Substitutions in a nanobody against a YodL-like protein

The target is a YodL-like protein from Bacillales.

Target sequence: MLKELTLPMLKQKDYDVTIFQTPEFRQKKGYKQVYRLPIKGASHEECLDHAFRSFNVPDRMPADFSGRFLSTGDIVFIDEGRRGQFYYQLKPGGWAQVNRVHIR

Starting nanobody, numbered sequentially along the chain: EVQLVESGGRLVRTGGSLRLSCAASGLTFSFVEMSWFRQAPGKEREVVAAIANAGGSTWHADFVKGRFTISRDNAKNTVYLQMNSLKPEDTAVYYCARRDVWSPNAEQHWGQGTQVTVSS

Predicted starting complex, target first:
């Protein structure tokens, strides 16, 4: 535990995260922003992992979250400003980076 | 450990019906997204239907829409696939799949499969 805190925590940051969902489960278009929050992590992979756990477990969800449990087809957006904008779609085998046009 | 056991696959004639079952063991704190995949010889697995966690919203691939219906019985920890109007093209091994609650990047949990054969 302490060993993990000394290495990854020194490089952790708050990612600016937005969750997009379609009105119906696995719908291909019509994504809407359903929640935005900072998520702490040392990488995009860790950030996406935290997002999954926070929005896929009932007692860990923010009290004001009104979307469905994070499910296949949903998109997590990580905004790094001038370093880039990154969209990740949850697929059966895990997160896959997708193009911004996917949320249209 | 999570185990998934598919059953109900058999030989049926074109136009027939069949119901597949997937018994899940080792359940965790909540139900997770469940799905049915199929794989015909020499082809890649393809998703057939899925059912969302908690709320039970369903999705069906276009090639089975109107013919197949996914459902779940939470009291029995079982997911079903009702297959109607079967066609020879539906011949495949059908797999039940479950997403891990804690690890979205881990491989999905798979059953061993059940063979469905549709004769002309």
């Amino acid at each position: 535990m302490l060993k993990e805190l000394t290495l990854p925590m020194l490089k952790q940051k708050d990612y600016d995260v937005t969750i997009f969902q379609t009105p119906e489960f696995r719908q291909k278009k019509g994504y809407k922003q359903v929640y935005r929050l900072p998520i702490k992590g040392a990488s995009h992979e860790e950030c996406l992992d935290h997002a999954f756990r926070s929005f896929n477990v009932p007692d860990r969800m923010p009290a004001d979250f009104s979307g469905r449990f994070l499910s296949t087809g949903d998109i997590v957006f990580i905004d790094e400003g001038r370093r880039g904008q990154f969209y990740y779609q949850l697929k059966p085998g895990g997160w896959a980076q997708v193009n911004r046009v996917h949320i249209r | 450990e999570v185990q998934l056991v598919e059953s109900g696959g058999r030989l049926v004639r074109t136009g027939g019906s069949l119901r597949l079952s997937c018994a899940a063991s080792g359940l965790t704190f909540s139900f997770v997204e469940m799905s049915w995949f199929r794989q015909a010889p020499g082809k890649e697995r393809e998703v057939v239907a899925a059912i969302a966690n908690a709320g039970g919203s369903t999705w069906h691939a276009d090639f089975v829409k109107g013919r197949f219906t996914i459902s779940r019985d939470n009291a029995k920890n079982t997911v079903y696939l009702q297959m109607n109007s079967l066609k020879p093209e539906d011949t495949a091994v059908y797999y039940c799949a479950r997403r891990d609650v804690w690890s979205p990047n881990a491989e999905q949990h798979w059953g061993q499969g059940t063979q469905v054969t549709v004769s002309s």

Every structure and binding effect described here is computed rather than measured.

1. What is the effect of the nanobody substitutions Pro104→Glu/Ala106→Phe on binding? Prediction: negative. In CDR3, Pro104 rests against target Phe52 and Trp95, while Ala106 has no consistent partner. The variant cannot be placed reliably on the target. A charge beside two aromatic rings may be costly, though the added bulk at 106 could also matter. The starting design remains the incumbent, the best so far and the basis for the next round.

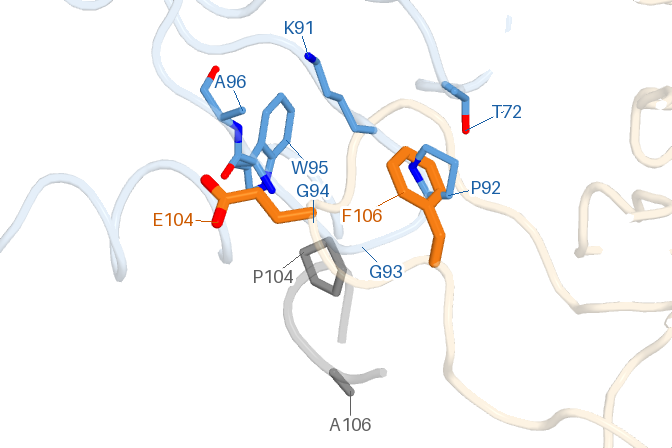
Pro104→Glu/Ala106→Phe near target Pro92, Gly94 and Trp95, with old side chains gray, new ones orange and target residues blue. The close-ups each come from a single predicted structure, whose polar contacts are dashed; some don't hold up in repeat predictions, and the text doesn't count them.

2. Which direction does affinity move with Ala52→Arg/Asn105→Ser? Prediction: downward. Ala52 in CDR2 lies against target Phe25, and Asn105 in CDR3 hydrogen-bonds to the backbone of target Trp95. No dependable complex emerges. Arginine may be too long for the first site, or serine too short for the second.

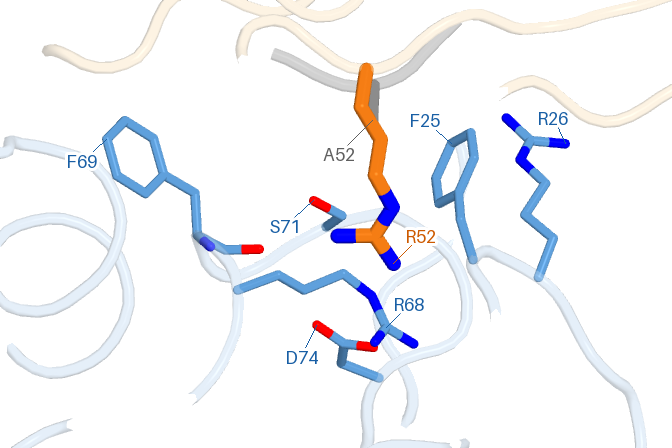
Ala52→Arg, overlaid on the earlier pose, near target Phe25, Arg26 and Arg68.

3. Is it true that Arg99→Lys would leave binding unaffected? Prediction: no, binding would drop. Arg99 in CDR3 lies along target Phe52 and Leu90 and hydrogen-bonds to target Thr72 and the Lys91 backbone. Lysine keeps the charge but has less reach and fewer hydrogen-bond donors. That may matter in this version of the loop, although the variant's placement is too uncertain to tell.

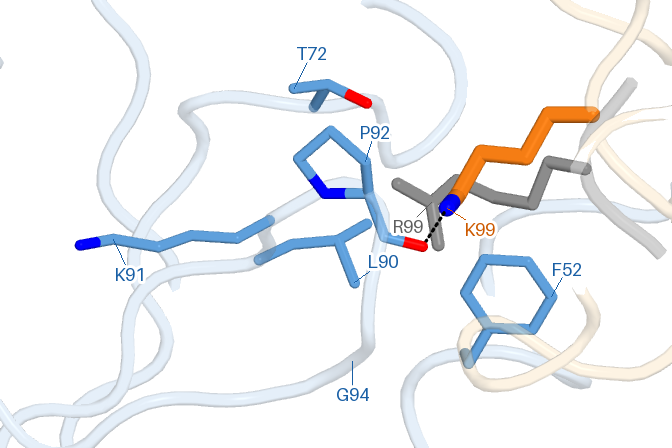
Arg99→Lys among target Phe52, Thr72, Leu90 and Lys91.

4. Is Glu33→Gln/Trp102→Ser a better binder, a worse binder or equivalent? Prediction: a worse binder. Glu33 in CDR1 forms a salt bridge with target Arg26 and hydrogen bonds with target Thr72. Trp102 in CDR3 covers target Val57 and bonds through its backbone to target Arg53. The variant's contacts are unresolved, and losing either the charge or the large ring could explain the decline.

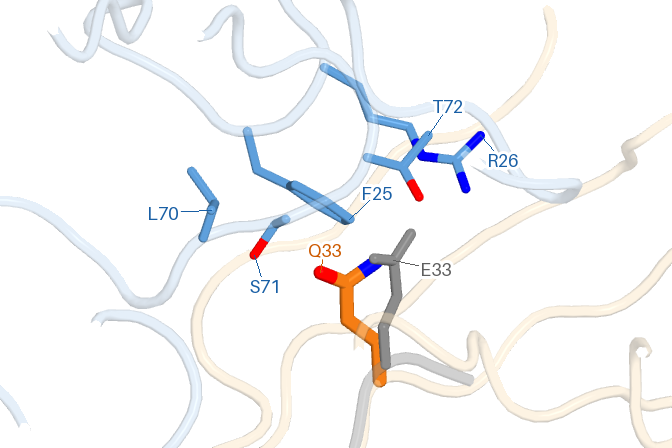
Glu33→Gln, overlaid on the earlier pose, near target Phe25, Arg26 and Thr72.

5. What is the effect of Ser30→Ala/Ser57→Asn on binding? Prediction: negative. Ser30 in CDR1 makes no lasting contact, whereas Ser57 in CDR2 sits against target Phe25. A larger amide might fit poorly beside that ring, but no reliable bound structure supports the idea, and neither substitution is tested alone. The starting design is still the incumbent.

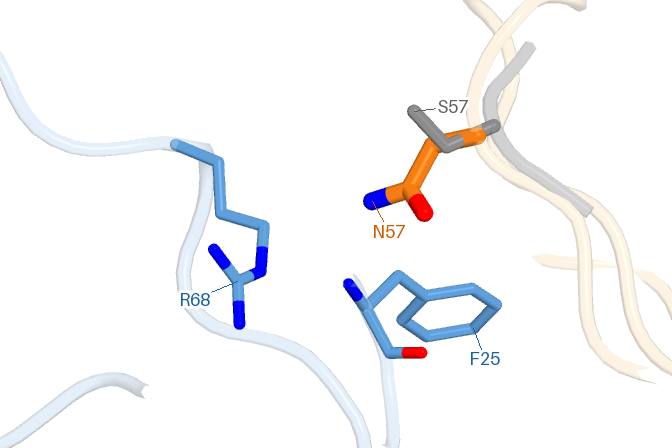
Ser57→Asn, overlaid on the earlier pose, near target Phe25 and Arg68.

6. Which way does affinity move with Asn53→Pro/Val101→Pro? Prediction: upward. In CDR2, Pro53 keeps the contact asparagine makes with target Phe69 and adds target Ser71. In CDR3, Val101's backbone hydrogen bond to target Asn56 disappears, and Pro101 only grazes target Phe52. Proline restricts the backbone, so a more favorable loop shape may outweigh the lost bond. Both substitutions enter the incumbent.

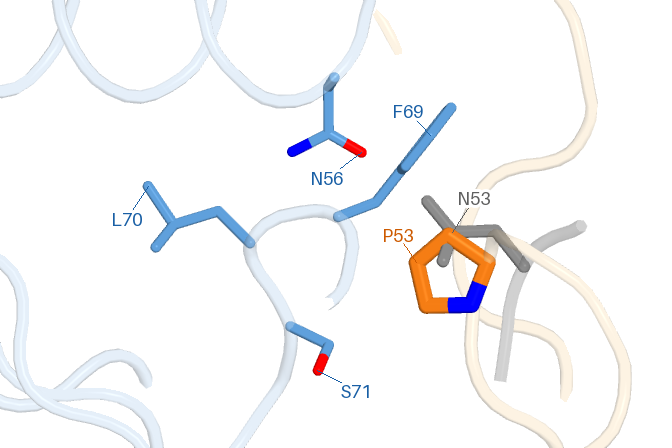
Asn53→Pro beside target Asn56, Phe69 and Ser71.

7. Is it true that Arg99→Lys would leave this new incumbent's binding unaffected? Prediction: no, binding would rise sharply. Lys99 retains the contacts with target Phe52, Leu90 and the Lys91 backbone, and trades the hydrogen bond to target Thr72 for one to the Pro92 backbone. Its hydrocarbon stem suits the nonpolar side chains, and its amino group suits backbone carbonyls. Elsewhere, framework Phe37 meets target Pro92, binder Pro101 meets target Val57, and the binder's Asn105 backbone bonds to target Asp49, while binder Pro104 leaves target Phe52, Gly94 and Trp95. The same substitution loses in round 3, so its value depends on one or both new prolines, perhaps through the way CDR3 sits. Lys99 is carried forward.

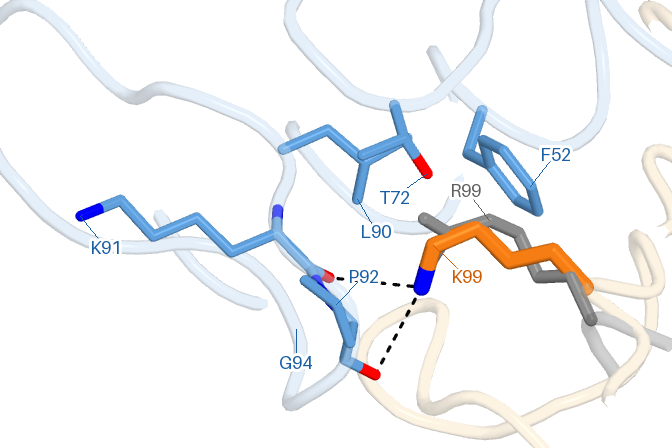
Arg99→Lys among target Phe52, Leu90, Lys91 and Pro92.

8. Is Ile51→Leu/Pro53→Gly/Ala54→Gly better, worse or equivalent? Prediction: a better binder. All three lie in CDR2. Position 51 only brushes target Phe25 before and after, and Gly54 comes just within reach of target Phe69. Gly53 exchanges proline's packing for a backbone hydrogen bond to target Ser71, while binder Glu107 loses its close contact with target Gly93. The glycines may let the backbone turn toward the target, though no single substitution can take the credit. All three join the incumbent.

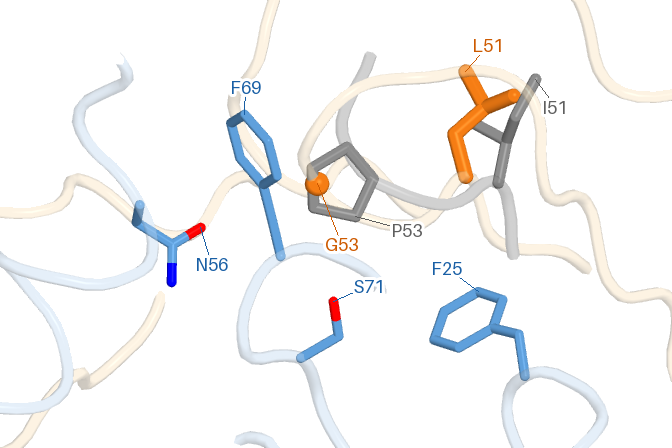
Pro53→Gly/Ile51→Leu near target Phe25, Phe69 and Ser71.

9. What is the effect of Gly54→Trp/Asp100→Trp/Asn105→Trp? Prediction: strongly negative. Gly54 and CDR3's Asp100 make only glancing contact, but Asn105 lies against target Gly94 and hydrogen-bonds with target Asp49 and Trp95. The variant has no trustworthy bound arrangement. Three bulky rings plausibly crowd the loops, and the amide at 105 is lost as well.

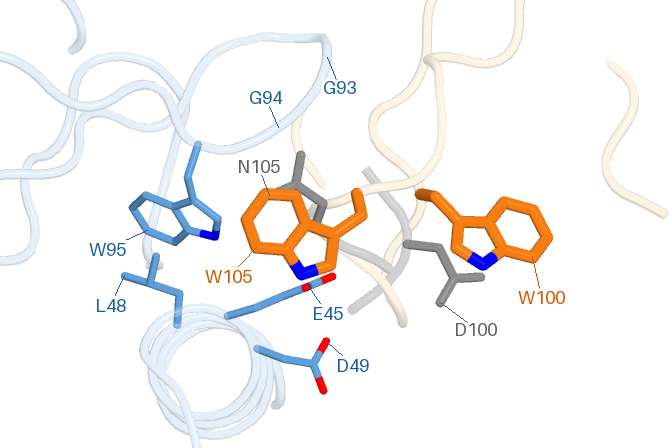
Asn105→Trp/Asp100→Trp with target Asp49, Gly94 and Trp95.

10. Which direction does affinity move with Phe31→Tyr/Ser103→Gly/Glu107→Ser? Prediction: it stays about where it is. Phe31 in CDR1 nestles against target Asn56, Pro58 and Phe69, whereas Tyr31 merely skims the last of these. The two CDR3 positions are peripheral before and after. Hydrogen bonds appear to target Arg53 and Gly93, while those from binder Gly53 and Gln108 vanish, along with Lys99's contact with target Leu90. Gains and losses may cancel, and the incumbent stays.

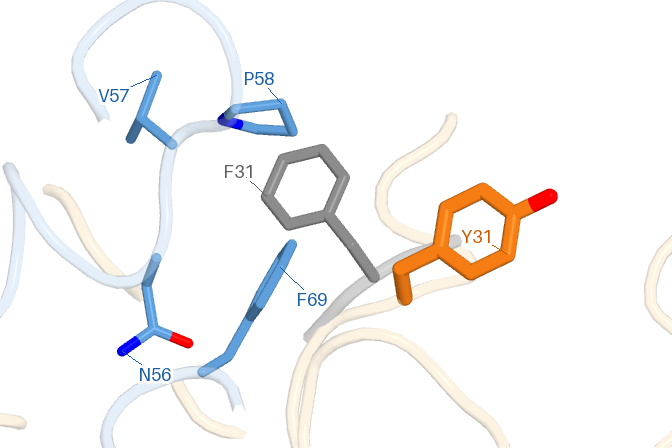
Phe31→Tyr beside target Asn56, Pro58 and Phe69.

11. Would Ala52→Met/Lys99→Trp/Trp102→Asn leave binding unaffected? Prediction: no, binding would drop steeply. Met52 keeps target Phe25 and reaches target Arg68. Trp99 lies against target Phe52 and Arg53 but lacks lysine's bonds to the target backbone at Lys91 and Pro92. Asn102 gives up tryptophan's contacts with target Arg53 and Arg60, whose flat, charged groups suit an aromatic partner. Either CDR3 loss could outweigh the added packing.

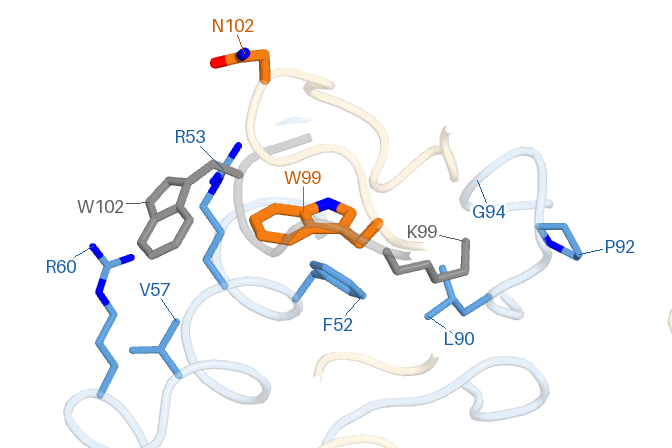
Lys99→Trp/Trp102→Asn near target Phe52, Arg53, Arg60 and Pro92.

12. Is Trp59→Ile better, worse or equivalent? Prediction: a much worse binder. Trp59 in CDR2 spans target Phe25 and Arg26, and with isoleucine the nanobody finds no convincing position. This lone substitution suggests that hydrophobicity is not enough here: a broad ring can lie against both phenylalanine and arginine in a way that a short, branched chain cannot.

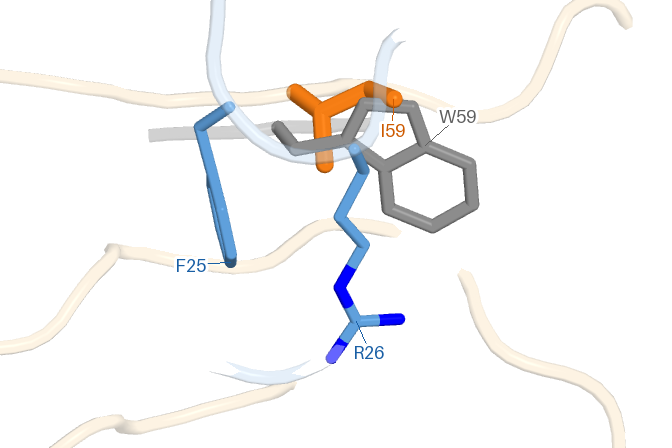
Trp59→Ile beside target Phe25 and Arg26.

13. What is the effect of Asp100→Tyr on binding? Prediction: strongly negative. Asp100 scarcely reaches target Phe52 and Tyr100 has no regular partner, so direct contacts do not explain the size of the drop. However, binder Pro101 loses target Asn56 and Val57, and binder Gly53 loses its bond to target Ser71. Aspartate may therefore help hold the loops in shape.

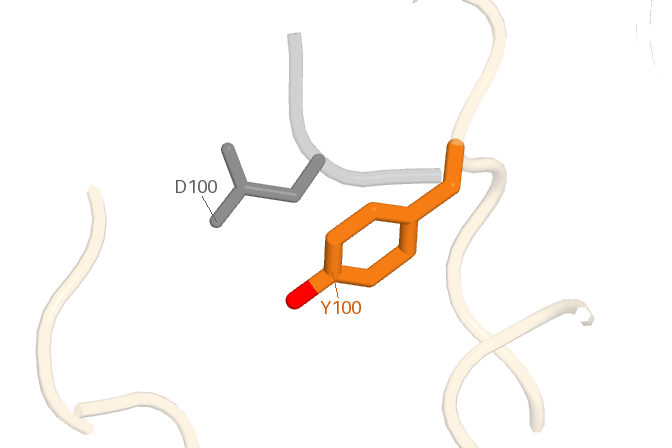
Asp100→Tyr, with the earlier binder overlaid on the new pose and no target residue close enough to draw.

14. Which way does affinity move with Asn105→Val/Ala106→Phe? Prediction: far downward. Val105 loses the hydrogen bonds to target Asp49 and Trp95 and only brushes target Gly93 and Gly94. Ala106 tucks against target Phe52 in the incumbent, but the larger Phe106 holds no contact. Binder Pro104 now meets that ring and Lys99 leaves it, suggesting that CDR3 settles into a poorer arrangement.

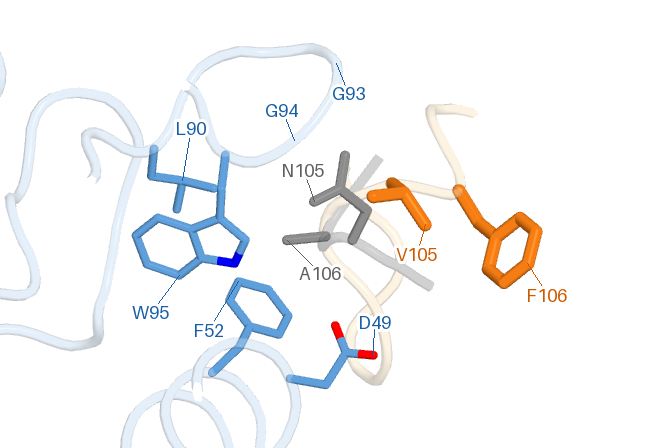
Asn105→Val/Ala106→Phe near target Asp49, Phe52, Gly94 and Trp95.

15. Is it true that Phe31→Met/Ala50→Gly/Lys99→Ile would leave binding unaffected? Prediction: no, binding would fall greatly. Met31 keeps target Pro58 and Phe69 but not Asn56. In CDR2, Gly50 surrenders most of alanine's contact with target Phe25 and Arg26. Ile99 touches target Phe52 and Pro92, yet its side chain cannot donate hydrogen bonds. The salt bridge from binder Glu33 to target Arg26 also breaks, so several losses probably contribute.

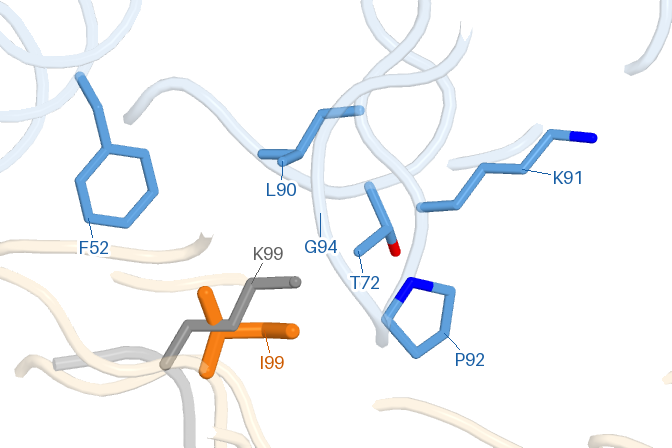
Lys99→Ile among target Phe52, Leu90, Lys91 and Pro92.

16. Is Phe31→Gln better, worse or equivalent? Prediction: roughly equivalent. Glutamine makes only light contact with target Pro58 and Phe69, where phenylalanine fits closely, and binder Gly53 loses its bond to target Ser71. As in round 10, neither that packing nor that bond appears essential. The incumbent keeps Phe31.

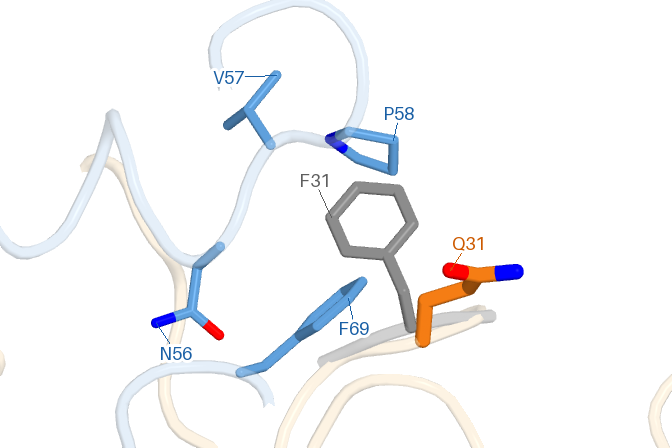
Phe31→Gln beside target Asn56, Pro58 and Phe69.

17. What is the effect of Ala50→Phe/Trp102→Glu/Ala106→Trp? Prediction: strongly negative. Ala50 fits against target Phe25 and Arg26, and Ala106 against target Phe52, so large rings may overfill both sites. Glu102 offers target Arg53 and Arg60 a complementary charge but removes their aromatic partner. With no credible model of the complex, these explanations remain tentative.

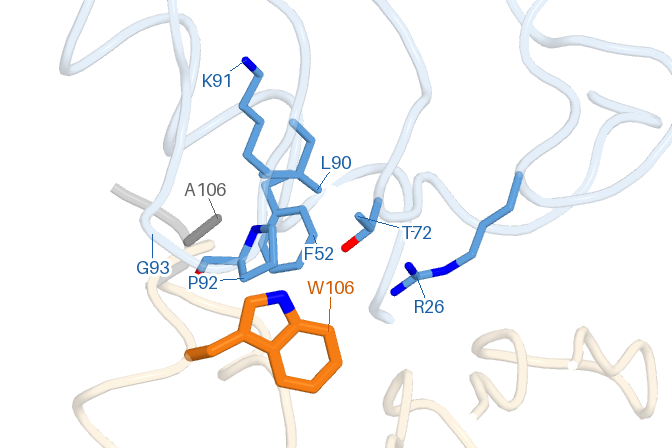
Ala106→Trp, overlaid on the earlier pose, near target Phe52, Leu90 and Pro92.

The best design overall is the incumbent from round 8, carrying Ile51→Leu/Asn53→Gly/Ala54→Gly/Arg99→Lys/Val101→Pro. It is predicted to bind far better than the start, and its interface is modelled with confidence.

Final sequence: EVQLVESGGRLVRTGGSLRLSCAASGLTFSFVEMSWFRQAPGKEREVVAALAGGGGSTWHADFVKGRFTISRDNAKNTVYLQMNSLKPEDTAVYYCARKDPWSPNAEQHWGQGTQVTVSS

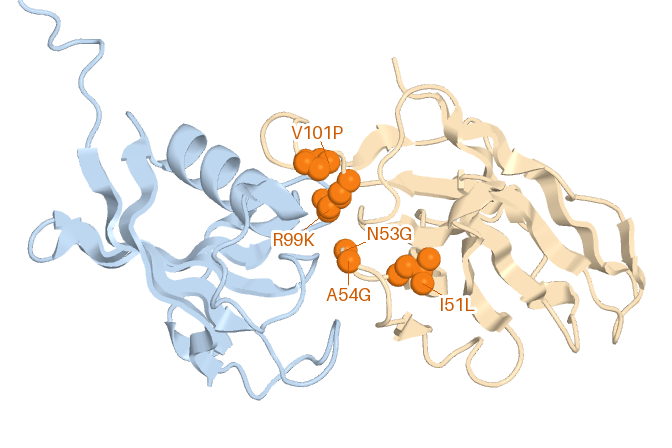
The whole final complex, with the target pale blue, the binder pale orange and side chains that differ from the start as orange spheres.

Around target Phe25 and Arg26, the predictions favor a broad aromatic ring at binder position 59. Less directly, since the evidence comes from combined substitutions, they favor small side chains at 50, 52 and 57 and a glutamate at 33 that links target Arg26 and Thr72. Glycines at binder positions 53 and 54, together with Leu51, suit the stretch by target Phe69 and Ser71, while position 31 tolerates tyrosine or glutamine.

In CDR3, the predictions favor Lys99 reaching past target Phe52 and Leu90 to the target backbone, though its advantage over arginine appears only after the changes at 53 and 101. They also favor keeping Asp100, Pro101 against target Asn56 and Val57, Trp102 against target Arg53 and Arg60, an amide at 105 for the target's Trp95 backbone, and a small residue at 106. They weigh against isoleucine at 59, tyrosine at 100, and combinations that make 99 nonpolar, remove the ring at 102 or add bulk at 50, 52, 105 or 106.